User: Which surface does this nanobody cover on its target, the putative Se/S carrier protein-like domain-containing protein from Helicobacter?

Target: MAKPNIEGYVLVYTTSSAFESESILQNLGIPIKLVPTPREFSSDCGIAIWFQCEDETVIKDTLDSANIEYEIAKK

Starting nanobody: EVQLVESGGGVVQPGGSLRLSCAASGFTFSDYAMYWYRQAAGIERELIASITTDGTAYYADSVKGRFTISRDNSENTMYLQMNSLRAEDTGLYYCVKSGQWPGGSSYEPYVWGQGTLVTVSS

Here is the predicted structure of the unmutated complex.
């Protein structure tokens, strides 16, 4: 069986969006952290937001409600 | 067994108010962030409010200024005060428990209540 993903990264297009996303996601009461974008992922902005994959749904729901453009990468 | 039971939904006119409650059992309520979602027929669900373990609240722009989330950890209950209701607030409102590892020892899944129906119509 394929190994399940453990962690994910919110990828955004600008540094401004990265900080905005972090600010909003911090209010969810779940672990998140600004990190350098992992080398295996493309990013317009070199900063990503790390999260645990069990929290992906609430993260996407929150960013969608805030109208932030993003992509999700997982590993 | 984790259980979340929503109540307080009903039919109300535009401009009216409702207060929703979510009674929680089967877990240490004070250790978890909690969420309110809503879903209208044929539309994707929307996260409308969240509250951290220490009471810090977040709101979607669609409800900000009209809705207030709160929690009472001594009563294992979360609330949503909904004021200035509009037709577009009609939907099924769900209480949701976060699924992360607060305090660190084991995985726990997200849990959803059954929902309580709010209908805003004249």
């Amino acid at each position: 069986m394929a190994k399940p993903n453990i962690e994910g990264y919110v990828l955004v297009y600008t540094t401004s969006s990265a900080f905005e996303s972090e600010s909003i996601l911090q209010n969810l009461g779940i672990p998140i952290k600004l990190v350098p974008t992992p080398r295996e992922f493309s990013s317009d902005c070199g900063i990503a937001i790390w999260f645990q994959c069990e929290d992906e749904t609430v993260i996407k729901d929150t960013l969608d409600s805030a109208n932030i453009e993003y992509e999700i990468a997982k590993k | 067994e984790v259980q979340l039971v929503e109540s307080g939904g009903g039919v109300v006119q535009p401009g009216g108010s409702l207060r929703l409650s979510c009674a929680a059992s089967g877990f240490t309520f004070s250790d978890y962030a909690m969420y309110w979602y809503r879903q209208a027929a044929g539309i994707e669900r929307e996260l409308i409010a969240s509250i951290t373990t220490d009471g810090t609240a977040y709101y979607a722009d669609s409800v900000k200024g009209r809705f207030t989330i709160s929690r009472d950890n001594s009563e294992n209950t979360m609330y949503l005060q909904m004021n200035s209701l509009r037709a577009e607030d009609t939907g099924l409102y769900y209480c949701v428990k976060s699924g992360q590892w607060p305090g660190g020892s084991s995985y726990e899944p997200y849990v959803w209540g059954q929902g309580t129906l709010v209908t805003v119509s004249s």

Reply: It covers a mostly helical patch, where the target's hydrophobic Ile24, Leu28 and Val58 lie among polar Asn27 and Thr62 and acidic Glu54, Asp55 and Asp61. All structures and binding outcomes here are computed, not measured. Numbering runs sequentially along each chain, without an antibody scheme. Each mutant is compared with the parent sequence, meaning the best design so far.

User: What does Y58I/Y110M do?

Reply: This mutant is expected to be a weaker binder. In the parent sequence, Tyr58 in CDR2 rests against target Ile24, Asn27 and Thr62, while Tyr110 in CDR3 hydrogen-bonds to target Asp55 and lies against Asp55 and Val58. Both swaps keep hydrophobic character but remove a ring and a hydroxyl, which may be the cost. The mutant cannot be placed reliably, so its contacts are unknown.

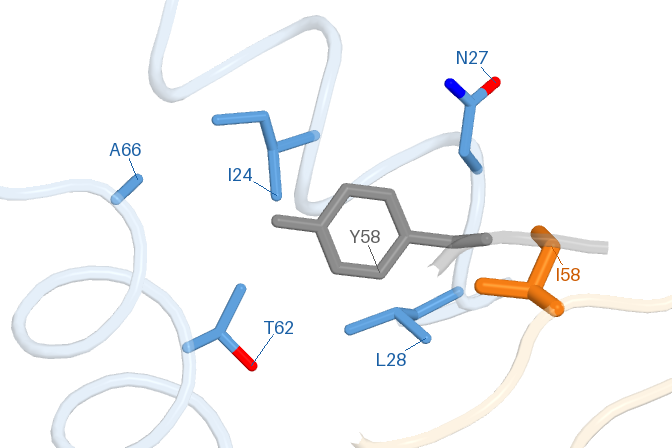
Y58I is shown near target Ile24, Asn27 and Thr62, with the old side chain gray, the new one orange and target residues blue. In every panel, a dashed line is a polar contact in that particular model; a bond that most other predictions lack is treated as absent in the text.

User: And Y35R/Y110W?

Reply: Weaker binding is expected. The binder's Tyr35 in CDR1 hydrogen-bonds to the backbone of target Leu28 and contacts Leu28 and Val58. Arginine may suit that hydrophobic spot poorly, and tryptophan lacks Tyr110's hydroxyl, but the mutant's position is uncertain and neither swap is isolated.

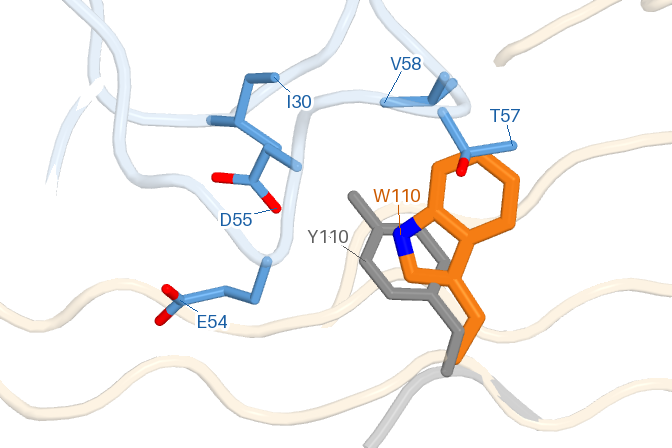
Y110W is overlaid on the parent's pose near target Asp55 and Val58.

User: How about Y58K/G99A?

Reply: It is expected to bind more weakly. Flexible lysine replaces the binder's Tyr58 ring, while Gly99 in CDR3 has no lasting target contact to lose. No dependable complex emerges to show what either new side chain does.

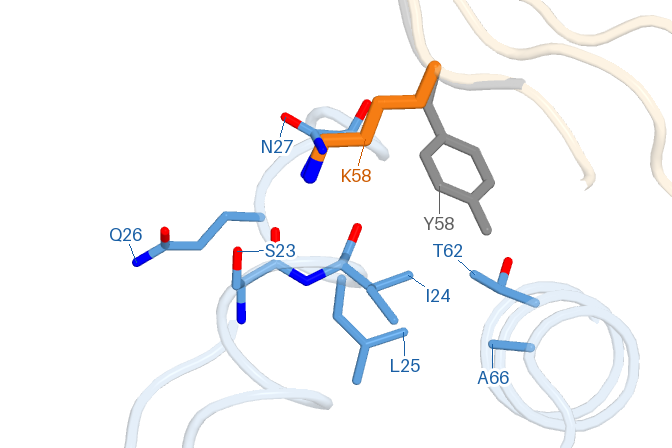
Y58K is overlaid on the parent's pose near target Ser23, Ile24 and Asn27.

User: What happens with Y58K/Y107R?

Reply: The expectation is a weaker binder. Its CDR3 loses Tyr107, which leans on target Glu54, and its CDR2 loses Tyr58. Positive charge might seem suited to an acidic surface, but in this parent sequence the pair yields no well-defined binding arrangement.

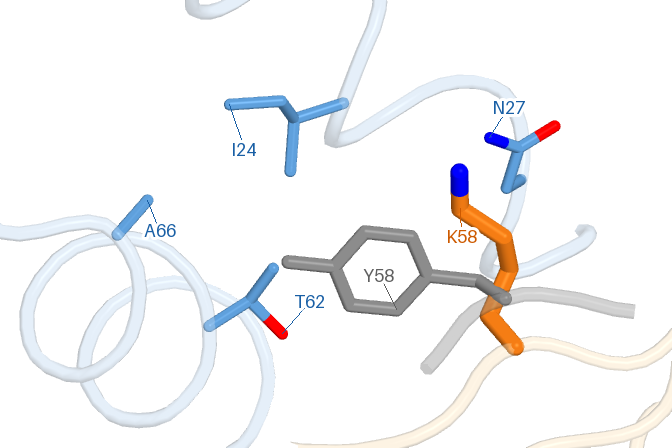
Y58K appears beside target Ile24, Asn27 and Thr62.

User: What about A33G/Q100G?

Reply: That pair is expected to weaken binding. The binder's Ala33 in CDR1 only grazes target Leu28 and Gly29, and its Gln100 in CDR3 makes no steady contact, so contacts explain little. Two glycines could loosen the loops, though the predicted complex is too uncertain to tell.

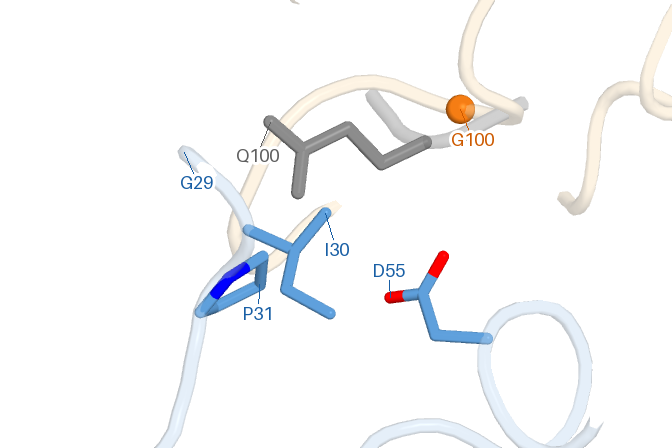
Q100G is overlaid on the parent's pose near target Gly29, Ile30 and Pro31.

User: And Y107R/Y110K?

Reply: A weaker binder is expected. Both CDR3 tyrosines facing target Glu54 and Asp55 become positive residues, and no clear placement results. Charge apparently does not compensate here for the lost rings and hydrogen bond.

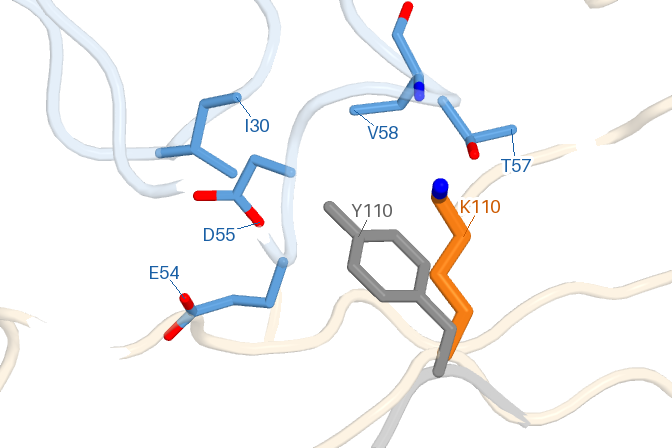
Y110K is overlaid on the parent's pose near target Glu54, Asp55 and Val58.

User: How does A33T/T56N fare?

Reply: It is expected to be weaker than the parent sequence. The binder's Ala33 brushes target Leu28 and Gly29, and its Thr56 in CDR2 brushes target Asn27. Such light contacts, with no trustworthy structure for the mutant, leave the result unexplained.

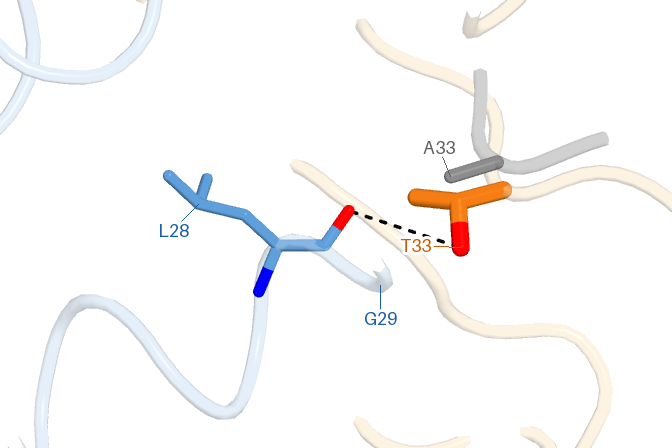
A33T appears beside target Leu28 and Gly29.

User: What does W101Y/Y110T give?

Reply: It gives what is expected to be a weaker binder. Trp101 in the binder's CDR3 has no stable target partner, whereas its Tyr110 spans target Asp55 and Val58. Threonine may be too short to do likewise, although the new contacts are unresolved.

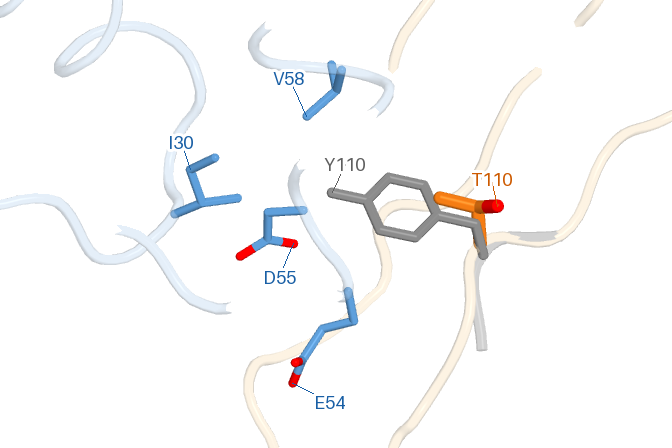
Y110T is overlaid on the parent's pose near target Asp55 and Val58.

User: And A33D/Y107D?

Reply: Binding is expected to weaken. In the parent's geometry, one aspartate would sit by the target's hydrophobic Leu28 and the other by its acidic Glu54. Charge burial and repulsion are plausible costs, but the mutant has no reliable pose to confirm them.

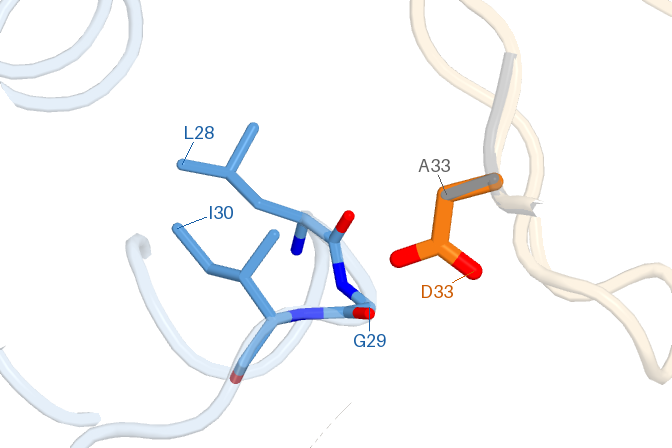
A33D is overlaid on the parent's pose near target Leu28, Gly29 and Ile30.

User: What does Y58K do alone?

Reply: Alone, it is expected to make a weaker binder. The mutant's placement is uncertain, suggesting that this parent sequence relies on the ring's contact with target Ile24, Asn27 and Thr62.

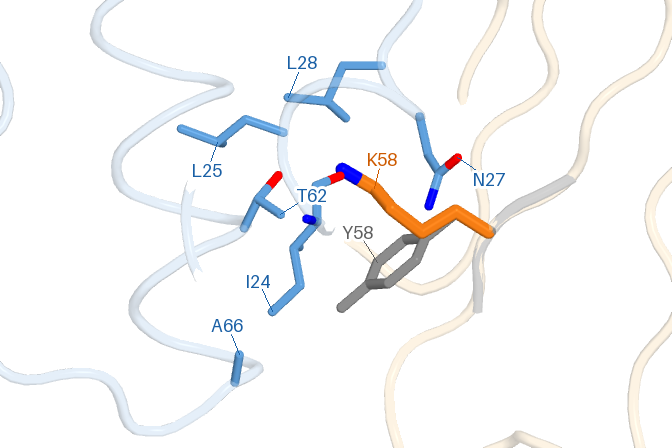
Y58K is overlaid on the parent's pose near target Ile24, Asn27 and Thr62.

User: And Y58N?

Reply: This too is expected to bind more weakly. Asparagine is small and polar, and probably cannot cover target Ile24 as tyrosine does. Where it would sit is unclear.

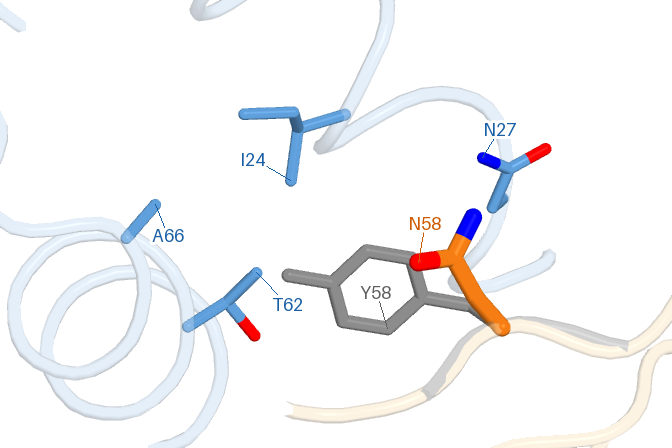
Y58N is overlaid on the parent's pose near target Ile24, Asn27 and Thr62.

User: How about W101Y/Y110R?

Reply: The mutant is expected to be weaker. Arginine could in principle pair with target Asp55 in place of the binder's Tyr110, but no convincing complex supports that. The effect of W101Y cannot be separated out.

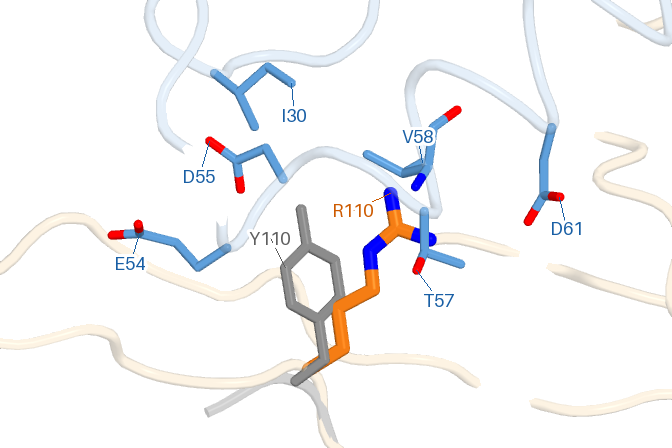
Y110R is overlaid on the parent's pose near target Asp55, Val58 and Asp61.

User: What about Q100G/Y110K?

Reply: Expected binding is weaker. The binder's Gln100 has no steady contact to lose, but its Tyr110 does, with target Asp55 and Val58. Losing those, loosening CDR3, or both may explain why no definite pose is found.

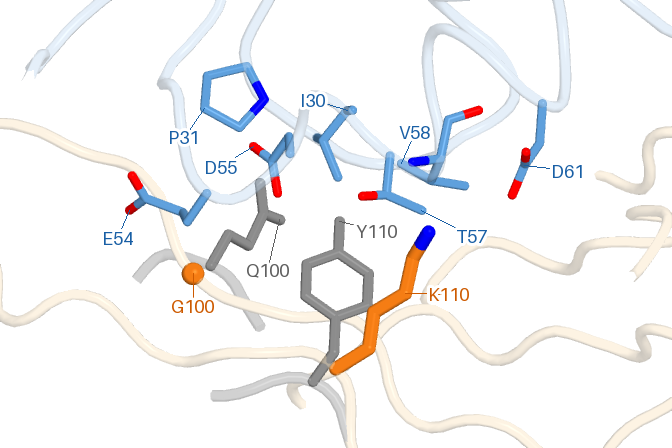
Q100G/Y110K is overlaid on the parent's pose near target Pro31, Asp55 and Val58.

User: And Q100G/Y110A?

Reply: It is also expected to be a weaker binder. Alanine offers only a methyl group where tyrosine meets target Asp55 and Val58, and placement is again doubtful. Since neutral alanine also loses alongside Q100G, lysine's charge is unlikely to be the whole explanation. The parent sequence remains the starting one.

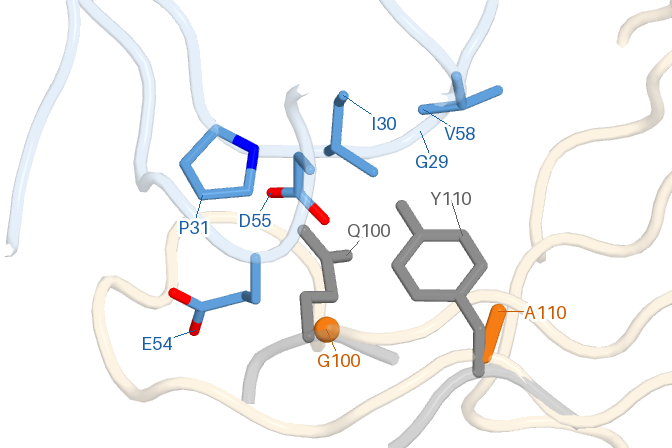
Q100G/Y110A is overlaid on the parent's pose near target Ile30, Asp55 and Val58.

User: How does T52N/W101Y fare?

Reply: This mutant is expected to be a stronger binder, and it becomes the parent sequence. In the binder's CDR2, Thr52 only skims target Asn27 and Gly29, whereas Asn52 hydrogen-bonds to the backbone of target Gln26. In CDR3, Tyr101 rests on target Gln52 and hydrogen-bonds to target Glu54, where tryptophan has no steady contact.

The longer amide and the new hydroxyl seem to outweigh a lost hydrogen bond between binder Ser50 and the backbone of target Asn27. Neither swap can take sole credit, and the earlier W101Y mutants differ in also lacking Tyr110.

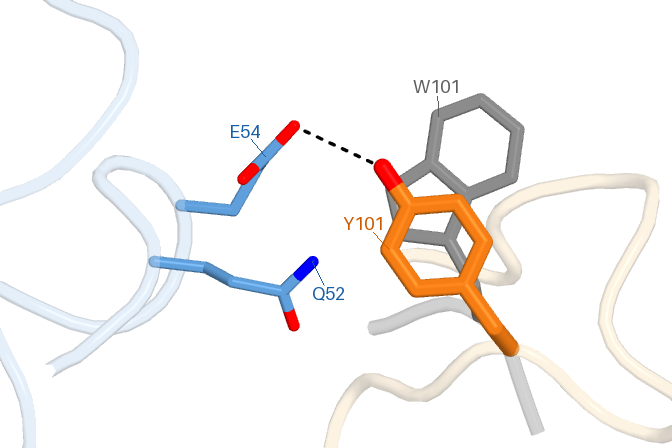
W101Y appears beside target Gln52 and Glu54.

User: What happens with Y58K/Y107R on this parent sequence?

Reply: Stronger binding is expected, and both swaps carry forward. The binder's Tyr58 here contacts target Ile24 and Thr62, while Lys58 lies along target Ile24 and Asn27 and hydrogen-bonds to target Ser23. Lysine suits that site by combining a hydrocarbon stem with a polar tip. The binder's Arg107 trades tyrosine's contact with target Glu54 for a hydrogen bond to target Gln52 and a salt bridge with target Asp55. Binder Ser50 and Thr56 also gain hydrogen bonds to target Asn27.

The same pair is predicted to weaken the starting sequence, so its effect depends on T52N/W101Y. Perhaps those swaps anchor the loops enough for long, flexible side chains to find partners.

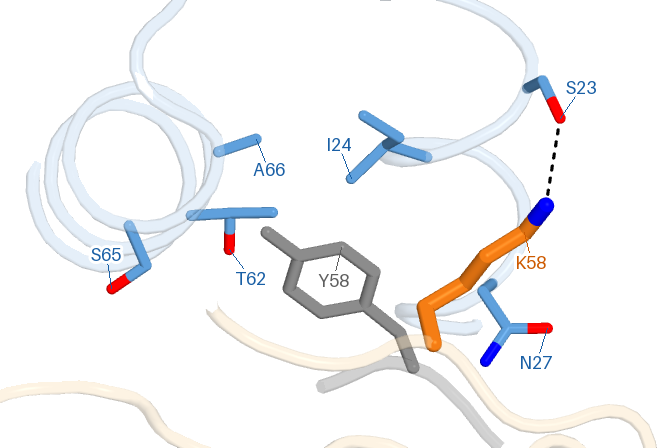
Y58K appears beside target Ser23, Ile24 and Asn27.

User: And G99A?

Reply: A stronger binder is expected, so the swap joins the parent sequence. The binder's Gly99 has no steady contact, and Ala99 only just reaches target Asp55, which hardly explains the gain. Alanine may restrict CDR3 to a useful shape, although it does not rescue Y58K in the starting sequence.

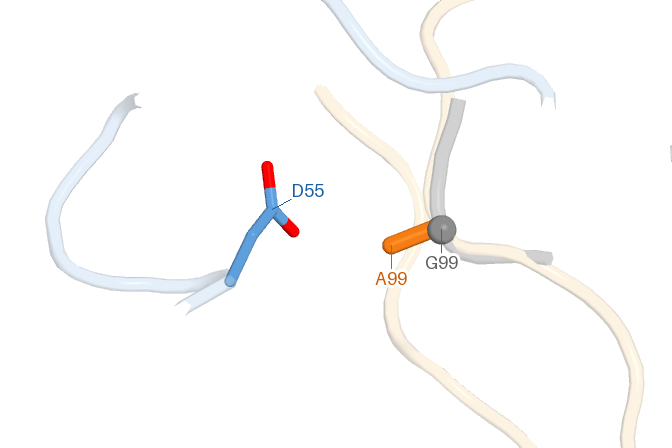
G99A appears beside target Asp55.

User: Which design ranks highest overall?

Reply: The T52N/Y58K/G99A/W101Y/Y107R mutant does. It is expected to be a far stronger binder than the start, and its interface is predicted with confidence.

Its sequence: EVQLVESGGGVVQPGGSLRLSCAASGFTFSDYAMYWYRQAAGIERELIASINTDGTAKYADSVKGRFTISRDNSENTMYLQMNSLRAEDTGLYYCVKSAQYPGGSSREPYVWGQGTLVTVSS

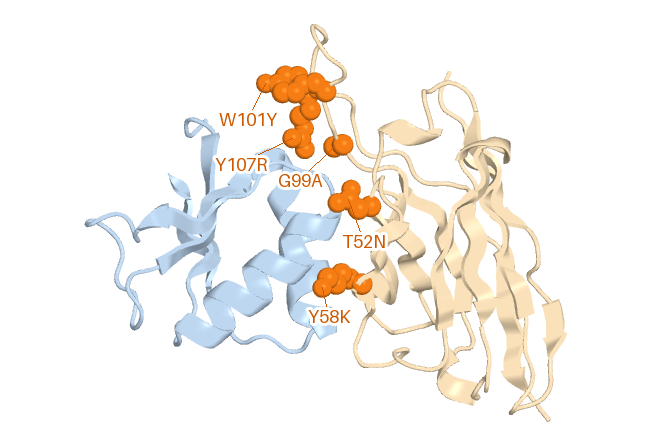
The whole final complex shows the target in pale blue and the binder in pale orange, with side chains that differ from the start as orange spheres.

User: What does this target want from a binder?

Reply: The predictions favor tyrosines that combine surface contact with a hydrogen bond: binder Tyr35 at target Leu28 and Val58, Tyr37 at target Asp61, and Tyr110 at target Asp55 and Val58. The framework contributes too, with binder Leu47, Ala60 and Asp61 meeting target Ser65.

Around target Asn27, they favor small polar residues at binder positions 50, 52 and 56, although in the final model Asn52 rests against that asparagine instead of bonding to target Gln26. With T52N/W101Y present, they favor long positive side chains, Lys58 reaching target Ser23 and Arg107 reaching target Gln52 and Asp55, plus alanine at binder position 99. Binder Tyr101 is not among the final contacts, so its role is uncertain.

They argue against adding those positive charges without that support, and against aspartates at binder positions 33 and 107 together. Keeping the binder's Tyr110, and its small Ala33 against target Leu28, also looks prudent: every mutant replacing either is expected to be weaker, though each carries a second swap.